# Mutations in a minibinder against an HK97 gp10 family phage protein

A phenylalanine projects from a helix near the N-terminus of the target, an HK97 gp10 family phage protein from Alphaproteobacteria, possibly represented here by a single domain. In the starting model, the helices of an 86-residue minibinder gathered around this ring. All structures and binding effects described here were computed rather than measured.

Target sequence: MRLIINLNDQAFNAFRTKLAALAEQGPQIMASALNAGGDALRNATVVAETAQTGLTRDTIDRAQHATPASPGRLTYVIQAHGGNVRLKFFGAREGGGGVTAHPWNRSTFYQGAFITSGRPGARAVSPKLNGQVYVNIQGRKWGGKIKQERSGLFIPTEMTKGATAQAFESQSQVVLNGVMTRLAAMMP

Starting binder: MSKEDWTRYLDVDLTISDEAWEEFRDFLLESVERVDEFKEEEKEEGIISAEKRQELMDEIMPVVILHFNKLEDSYSMVLTFYEREN

Backbone model:
């Protein structure tokens, strides 16, 4: 009886102590939970988006900027940004009267596009074009107006699609479980 | 440059609102008071029950819910807390 009372008294007092501590230190504990869950969420979605797009991990990582939660602001934020990604970033190679590149890891031929400049038979990579992929908007093989050829891939838009969207949804549950685990540590 | 090529954005927020935290803190403080009142009752009765202590601890466990909202330009994940239903 005495031992049973002592064990129950210790657990009950530990529970009370944990409740009081969480009330006092809650913002710090919650910010820590949000940051752990948020970082895991971000890492999983960066991996998924890298595989989904065919871009490098570093490119995706730079495009997804995280701001951590703090005790004064219990919000973890990821801000993603990006325009229409240029074909240069998808392994673009000139040949066969056009350019082949791999947006979404799919080989795609862009007829009439070019990386090199100059007359037929003397074409070379031009420093002025900086290795970018261009197309003549007037349909000419040389001369006239040109514009950069783009993939149609936007980093933020891809985050709402395919495996990346699925990673956000599944990792949101992992975030919830992480918070619940930290709260459950208060309970015997 | 065409509008179709312009930079796009997606915001992802994982949040515990000030209101959710304030409600949760109040629940914790009330729970501390409930534990203290329970201990005073034990002293008056002169009886300590492990079963009744465990019942109290089980009642105080919160329920955590994540609200996930997907919009065109944002994901919003809001965590909130509820008292456990009997």
């Amino acid at each position: 009886m005495r031992l049973i009372i002592n064990l129950n008294d210790q657990a009950f007092n530990a529970f009370r102590t944990k409740l009081a501590a969480l009330a006092e230190q809650g913002p710090q504990i919650m910010a820590s939970a949000l940051n752990a869950g948020g970082d895991a969420l971000r890492n999983a979605t960066v991996v998924a988006e890298t595989a989904q797009t065919g871009l490098t991990r570093d490119t995706i990582d730079r495009a997804q900027h995280a701001t951590p939660a703090s005790p004064g602001r219990l919000t973890y934020v990821i801000q993603a940004h990006g325009g229409n990604v240029r074909l240069k970033f998808f392994g673009a190679r000139e040949g066969g009267g056009g350019v082949t590149a791999h947006p979404w890891n799919r080989s795609t031929f862009y007829q009439g596009a070019f990386i090199t400049s100059g007359r037929p038979g003397a074409r070379a990579v031009s420093p002025k074009l900086n290795g970018q992929v261009y197309v003549n908007i007037q349909g000419r093989k040389w001369g006239g107006k040109i514009k950069q050829e783009r993939s149609g891939l936007f980093i933020p838009t891809e985050m709402t699609k395919g495996a990346t969207a699925q990673a956000f949804e599944s990792q949101s549950q992992v975030v919830l479980n992480g918070v619940m685990t930290r709260l459950a540590a208060m309970m015997p | 440059m065409s509008k179709e090529d312009w930079t796009r954005y997606l915001d992802v927020d994982l949040t515990i609102s000030d209101e959710a935290w304030e409600e949760f803190r109040d629940f914790l403080l009330e729970s501390v008071e409930r534990v203290d009142e329970f201990k005073e009752e034990e002293k008056e009765e002169g009886i300590i029950s492990a079963e009744k202590r465990q019942e109290l601890m089980d009642e105080i466990m919160p329920v955590v819910i994540l609200h996930f909202n997907k919009l065109e330009d944002s994901y919003s994940m809001v965590l909130t807390f509820y008292e456990r239903e009997n």

The binder's first strand paired with target residues 74–82, its first helix followed target Phe12 through Pro27, and its second helix reached the target's C-terminal helix. Each mutant was built from the best design so far, the baseline, and compared with it.

## E4M, D11T and R53F

Together, E4M, D11T and R53F were predicted to be neutral. Binder positions 4 and 11 stayed peripheral. Phe53 traded the arginine's salt bridge with target Asp9 for nonpolar contact with Leu7 and Phe15, still touching Phe12. Binder Lys39 took over the salt bridge, which may have offset the loss.

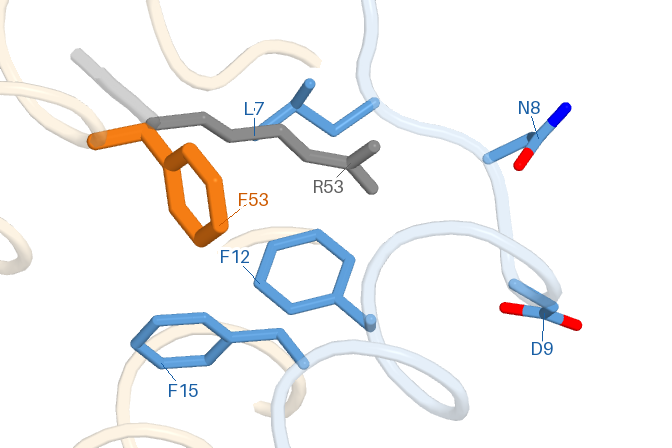
R53F near target Leu7, Asp9, Phe12 and Phe15, with the old side chain gray, the new one orange and target residues blue. These views use one predicted model apiece and draw its polar contacts as dashes; only those that persist from model to model count as bonds in the text.

## V12Y and I60K

Predicted affinity decreased sharply with V12Y and I60K, and no reliable complex emerged. Binder Val12 had rested against target Ile78 and Phe168, and Ile60 against Phe15 and Leu19. Either a bulky ring at the first site or a charge at the second could have disrupted this hydrophobic packing.

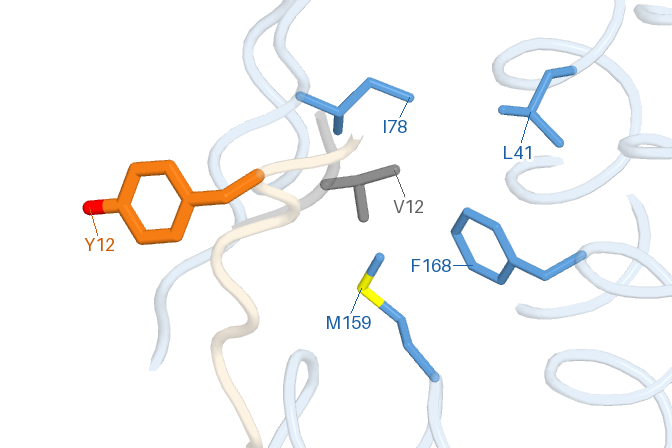
V12Y, superimposed on the baseline pose, near target Leu41, Ile78, Met159 and Phe168.

## D11V and V35E

The D11V/V35E mutant was a far poorer predicted binder and could not be placed with confidence. Binder Asp11 had only grazed the target, whereas Val35 had lain against target Phe12, Phe15 and Arg16. Burying a carboxylate beside those rings seems the likelier problem.

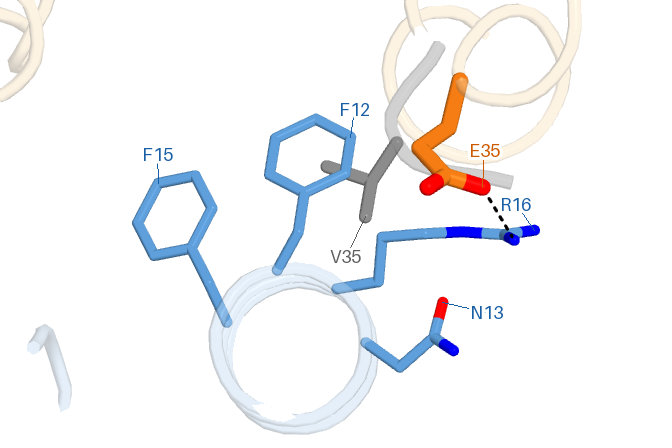
V35E with target Phe12, Asn13, Phe15 and Arg16.

## D5N and L56P

D5N with L56P was expected to hurt badly. The binder shifted, and Asn5 kept a hydrogen bond to target Asn84 but lost the salt bridge to Arg150. Binder Pro56 lacked the leucine's contact with target Phe12 and, having no backbone amide hydrogen, may have distorted the second helix.

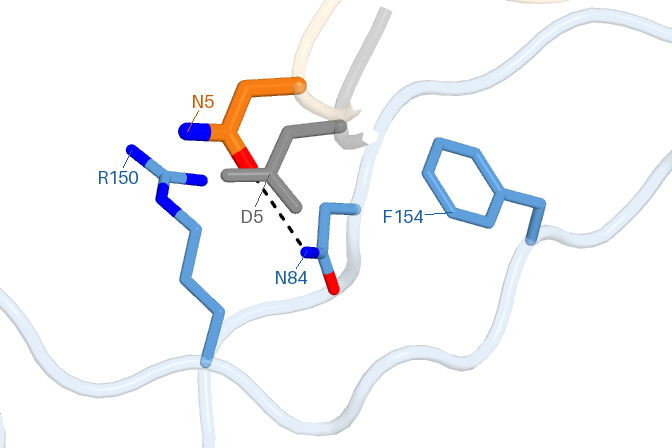
D5N with target Asn84, Arg150 and Phe154.

## D11E, L28Q and F38D

Predicted binding was much weaker with D11E, L28Q and F38D, leaving the binding mode unresolved. Binder position 11 had been marginal, but Leu28 had covered target Leu22 and Ala23, and Phe38 had met Phe12. Polar replacements probably suited these nonpolar surfaces poorly.

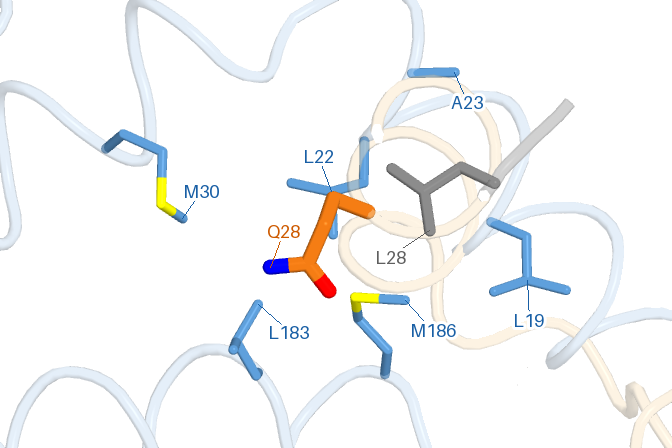
L28Q, superimposed on the baseline pose, near target Leu19, Leu22, Ala23 and Met30.

## L29M, V64A and L79V

L29M, V64A and L79V left predicted affinity essentially unchanged. Binder Met29 still touched target Ala23. The smaller Ala64 kept target Met180 but lost Leu176, which binder Val79 only brushed. This patch apparently tolerated modest nonpolar trimming.

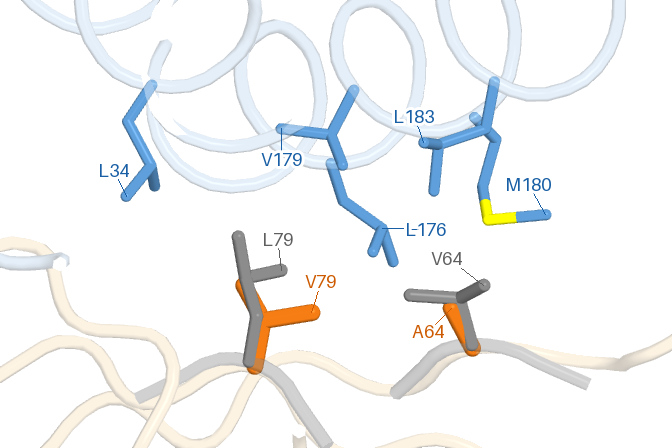
V64A and L79V with target Leu176, Val179, Met180 and Leu183.

## R8Y and D11Q

R8Y and D11Q were jointly predicted to be deleterious. Binder Tyr8 kept the backbone pairing with target Gly82 and added contact with Pro156, but lost the arginine's hydrogen bond to Thr157. Binder Gln11 gained a hydrogen bond to target Gln79, while Asp5 let go of Asn84. The new contacts seemingly did not make up for the losses.

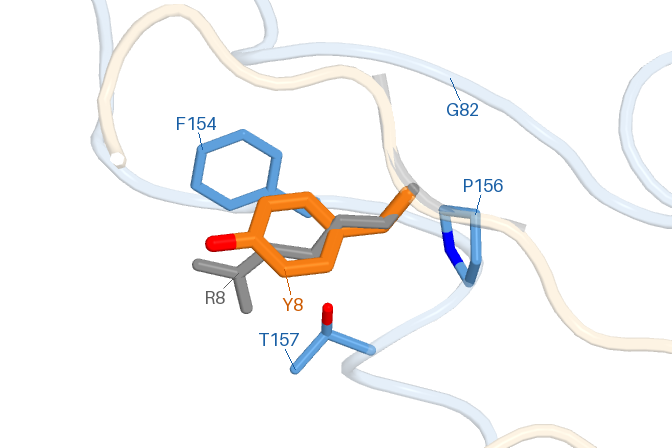
R8Y with target Gly82, Phe154, Pro156 and Thr157.

## L14I and E23D

Predicted affinity increased with L14I and E23D, and this mutant became the baseline. Binder Ile14 kept its backbone pairing with target Tyr76 and its contact with Val175, while its side chain met Tyr76 in place of Leu34. Position 23 stayed off the interface. Elsewhere, binder Trp21 reached target Met30 and Met61 reached Ala184, so a subtle repacking may explain the gain.

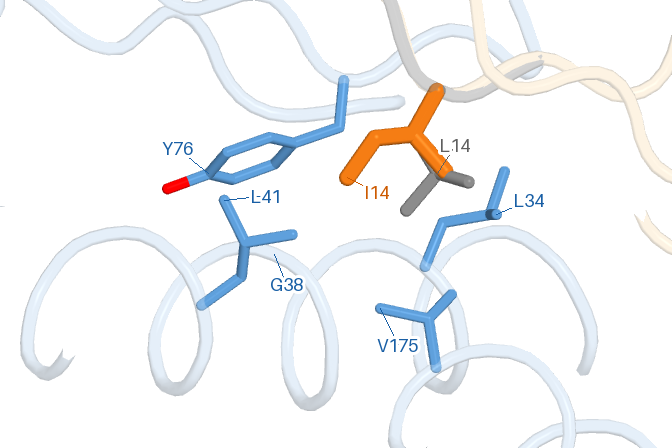
L14I with target Leu34, Leu41, Tyr76 and Val175.

## I16S and R53P

The I16S/R53P combination was predicted to be strongly deleterious. Binder Ile16 had nestled among target Met30, Leu34 and Leu74 and paired with the Leu74 backbone; serine did neither in the shifted complex. Binder Pro53 touched target Phe12 and Phe15 but lost the Asp9 salt bridge and may have strained its helix.

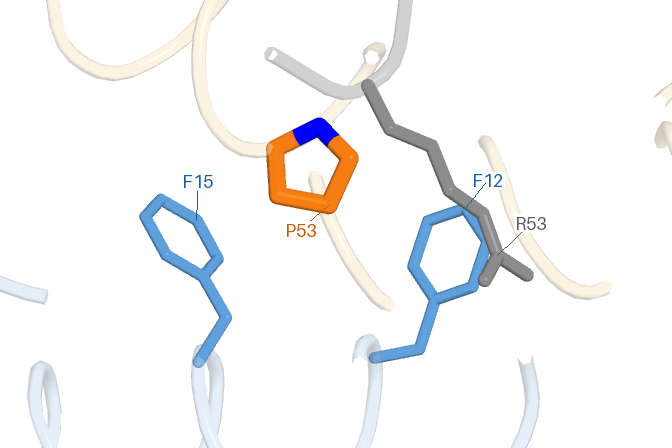
R53P with target Phe12 and Phe15, the old binder superimposed on the new pose.

## F38M and L79I

F38M and L79I made no appreciable difference to predicted binding. Binder Met38 preserved the contact with target Phe12, suggesting that an aromatic ring was unnecessary there. Binder Ile79 only skimmed target Leu34, Val175 and Val179, where leucine had pressed against Leu176 and Val179.

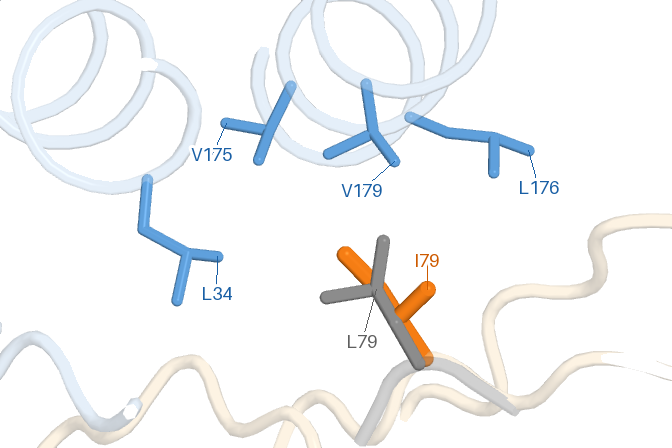
L79I with target Leu34, Val175, Leu176 and Val179.

## I14D and R53Q

With I14D and R53Q, predicted affinity decreased steeply and the complex became uncertain. Binder Asp14 would put a charge against target Tyr76 and Val175, where isoleucine had fitted, a plausible main cause. Gln53 also removed the charge that had paired with target Asp9.

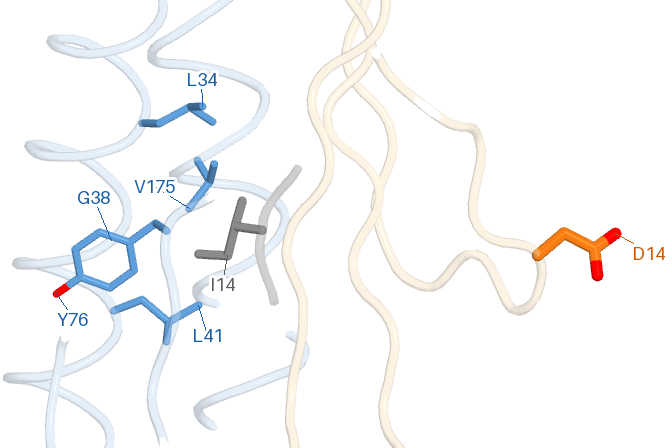
I14D, superimposed on the baseline pose, near target Leu34, Leu41, Tyr76 and Val175.

## W6Q, L56V and M57V

The W6Q/L56V/M57V mutant was neither a better nor a poorer predicted binder. Binder position 6 remained peripheral, and Val56 fell away from target Phe12. Binder Val57 retained target Phe12, Phe15 and Pro188 and added Met187, perhaps keeping the patch adequately covered.

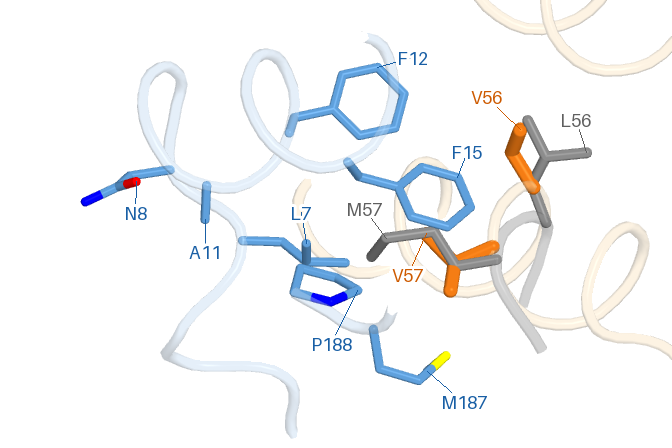
M57V and L56V with target Phe12, Phe15, Met187 and Pro188.

## T15D, D36E and L56I

T15D, D36E and L56I were expected to hurt severely. The binder adopted a different pose, losing the hydrogen bond from Thr15 to target Thr75, the salt bridge from Asp36 to Arg16 and the contact of Leu56 with Phe12. Two of the mutations were conservative, and the contacts do not reveal what drove the move.

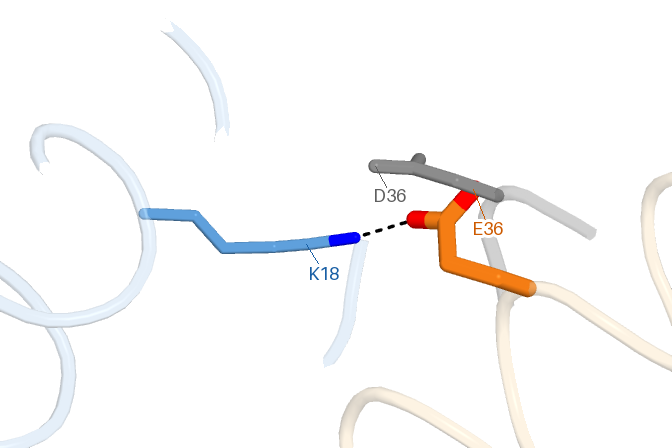
D36E with target Lys18, the old binder superimposed on the new pose.

## R53E and F68M

Predicted binding was weaker with R53E and F68M. Binder Glu53 lost the contacts with target Asn8, Asp9 and Phe12, plausibly because Asp9 now repelled it. Binder Met68 still reached target Glu169, but no longer Phe168 or Ser172.

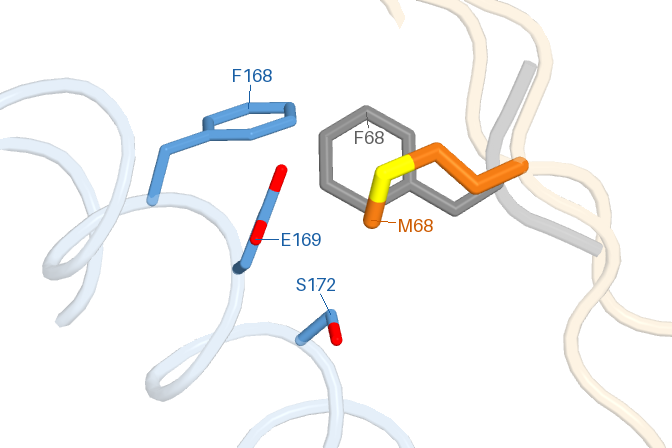
F68M with target Phe168, Glu169 and Ser172.

## I16Q, R53N and M57L

I16Q, R53N and M57L gave a much poorer predicted binder with no dependable placement. Binder Asn53 could not form the salt bridge to target Asp9, while Leu57 was a mild change beside Phe12 and Phe15. Binder Gln16 brought a polar group to target Met30, Leu34 and Leu74. Like I16S, this suggested a need for hydrophobicity, although both mutants also altered Arg53.

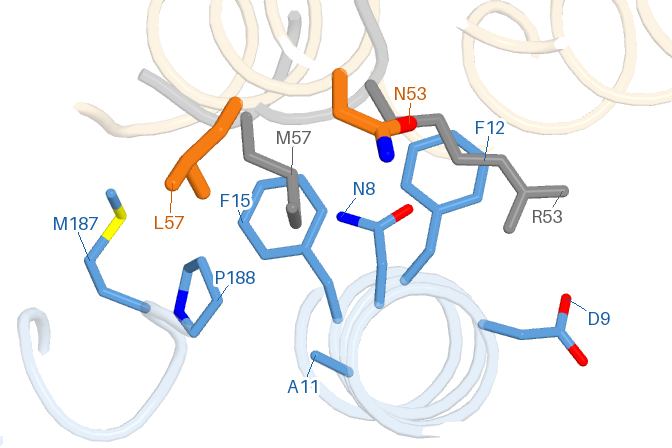
M57L and R53N, superimposed on the baseline pose, near target Asp9, Phe12, Phe15 and Pro188.

## D11L and I60T

Predicted affinity decreased with D11L and I60T. The binder shifted, and its formerly marginal position 11 now lay against target Thr75 and Val77. Binder Thr60 lost the isoleucine's hold on target Phe15 and Leu19, which, as with I60K, hinted that polarity was unwelcome there.

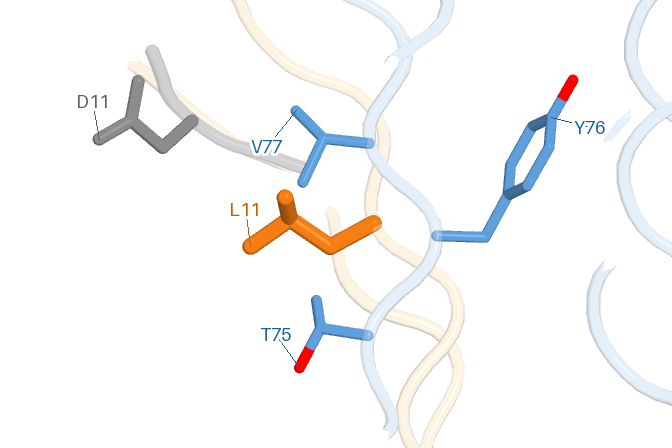
D11L with target Thr75, Tyr76 and Val77, the old binder superimposed on the new pose.

## M57A, I60L and M77F

M57A, I60L and M77F were predicted to be neutral overall. Binder Ala57 and Leu60 both kept target Phe15 while giving up their other partners, and Phe77 kept Ser172 but lost Leu41. Nonpolar cover over Phe15 may have sufficed. Binder Phe68 also lost target Phe168 and Ser172, suggesting that the same loss was not the main problem in R53E/F68M.

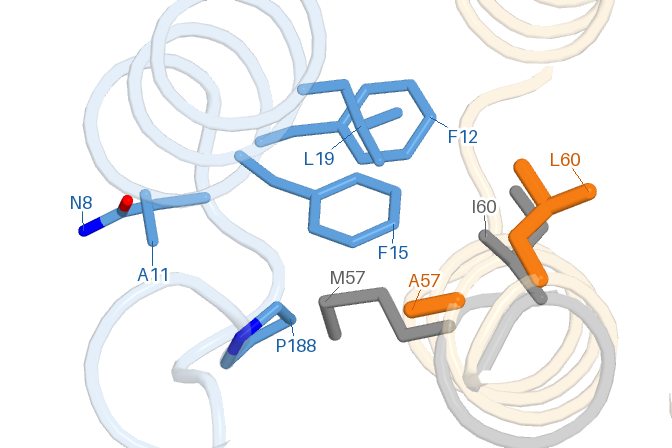
M57A and I60L with target Phe12, Phe15, Leu19 and Pro188.

## I14L, F38V and E72R

Predicted binding was stronger with I14L, F38V and E72R, and this mutant became the baseline. The restored binder Leu14 kept target Tyr76 and Val175, and Val38 still touched Phe12. Binder Arg72, unlike the glutamate, reached target Leu176 and Met180, probably through its long aliphatic stem. Binder Asp18 gained a hydrogen bond to the target Leu74 backbone, while Asp5 released Asn84. No single mutation could be credited.

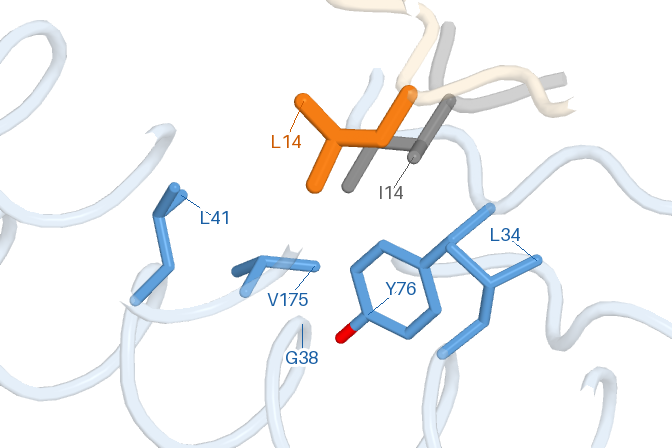
I14L with target Leu34, Leu41, Tyr76 and Val175.

## The resulting design

The last mutant was the best overall, a far better predicted binder than the start, with a confidently modelled interface. Because position 14 had reverted, it differed only by E23D, F38V and E72R.

Final binder: MSKEDWTRYLDVDLTISDEAWEDFRDFLLESVERVDEVKEEEKEEGIISAEKRQELMDEIMPVVILHFNKLRDSYSMVLTFYEREN

Contacts along the binder's second helix had rearranged, with Phe68 now against target Met180, Leu183, Ala184 and Met187. Binder Tyr75 hydrogen-bonded to target Ser172.

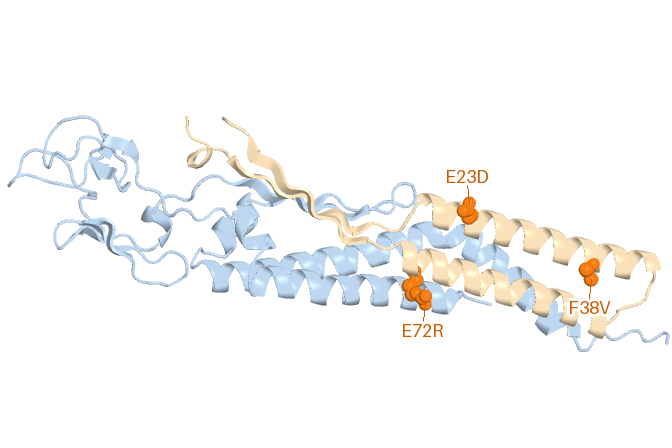
The final complex, with the target pale blue, the binder pale orange and side chains differing from the start as orange spheres.

## What this target asks of a binder

Every mutant carried several mutations, so individual preferences remain inferences. The predictions favor a binder strand whose backbone pairs with target residues 74–82, with aliphatic side chains facing the target's hydrophobic surface: valine at 12, leucine or isoleucine at 14, and isoleucine at 16. They also favor keeping binder Arg8 beside target Thr157.

Along the target helix bearing Phe12, Phe15, Leu19 and Leu22, the predictions favor nonpolar binder residues at 28, 35, 38, 57 and 60, with latitude in size at 38 and 57. At its margins, binder Asp36 complements target Arg16 and Arg53 complements Asp9, although phenylalanine at 53 was tolerated. The best model also covers target Leu176 and Met180 with binder Arg72.

The predictions disfavor charged or polar side chains on these hydrophobic patches, proline within the second helix and an acid facing target Asp9, and they suggest caution with added bulk at binder position 12.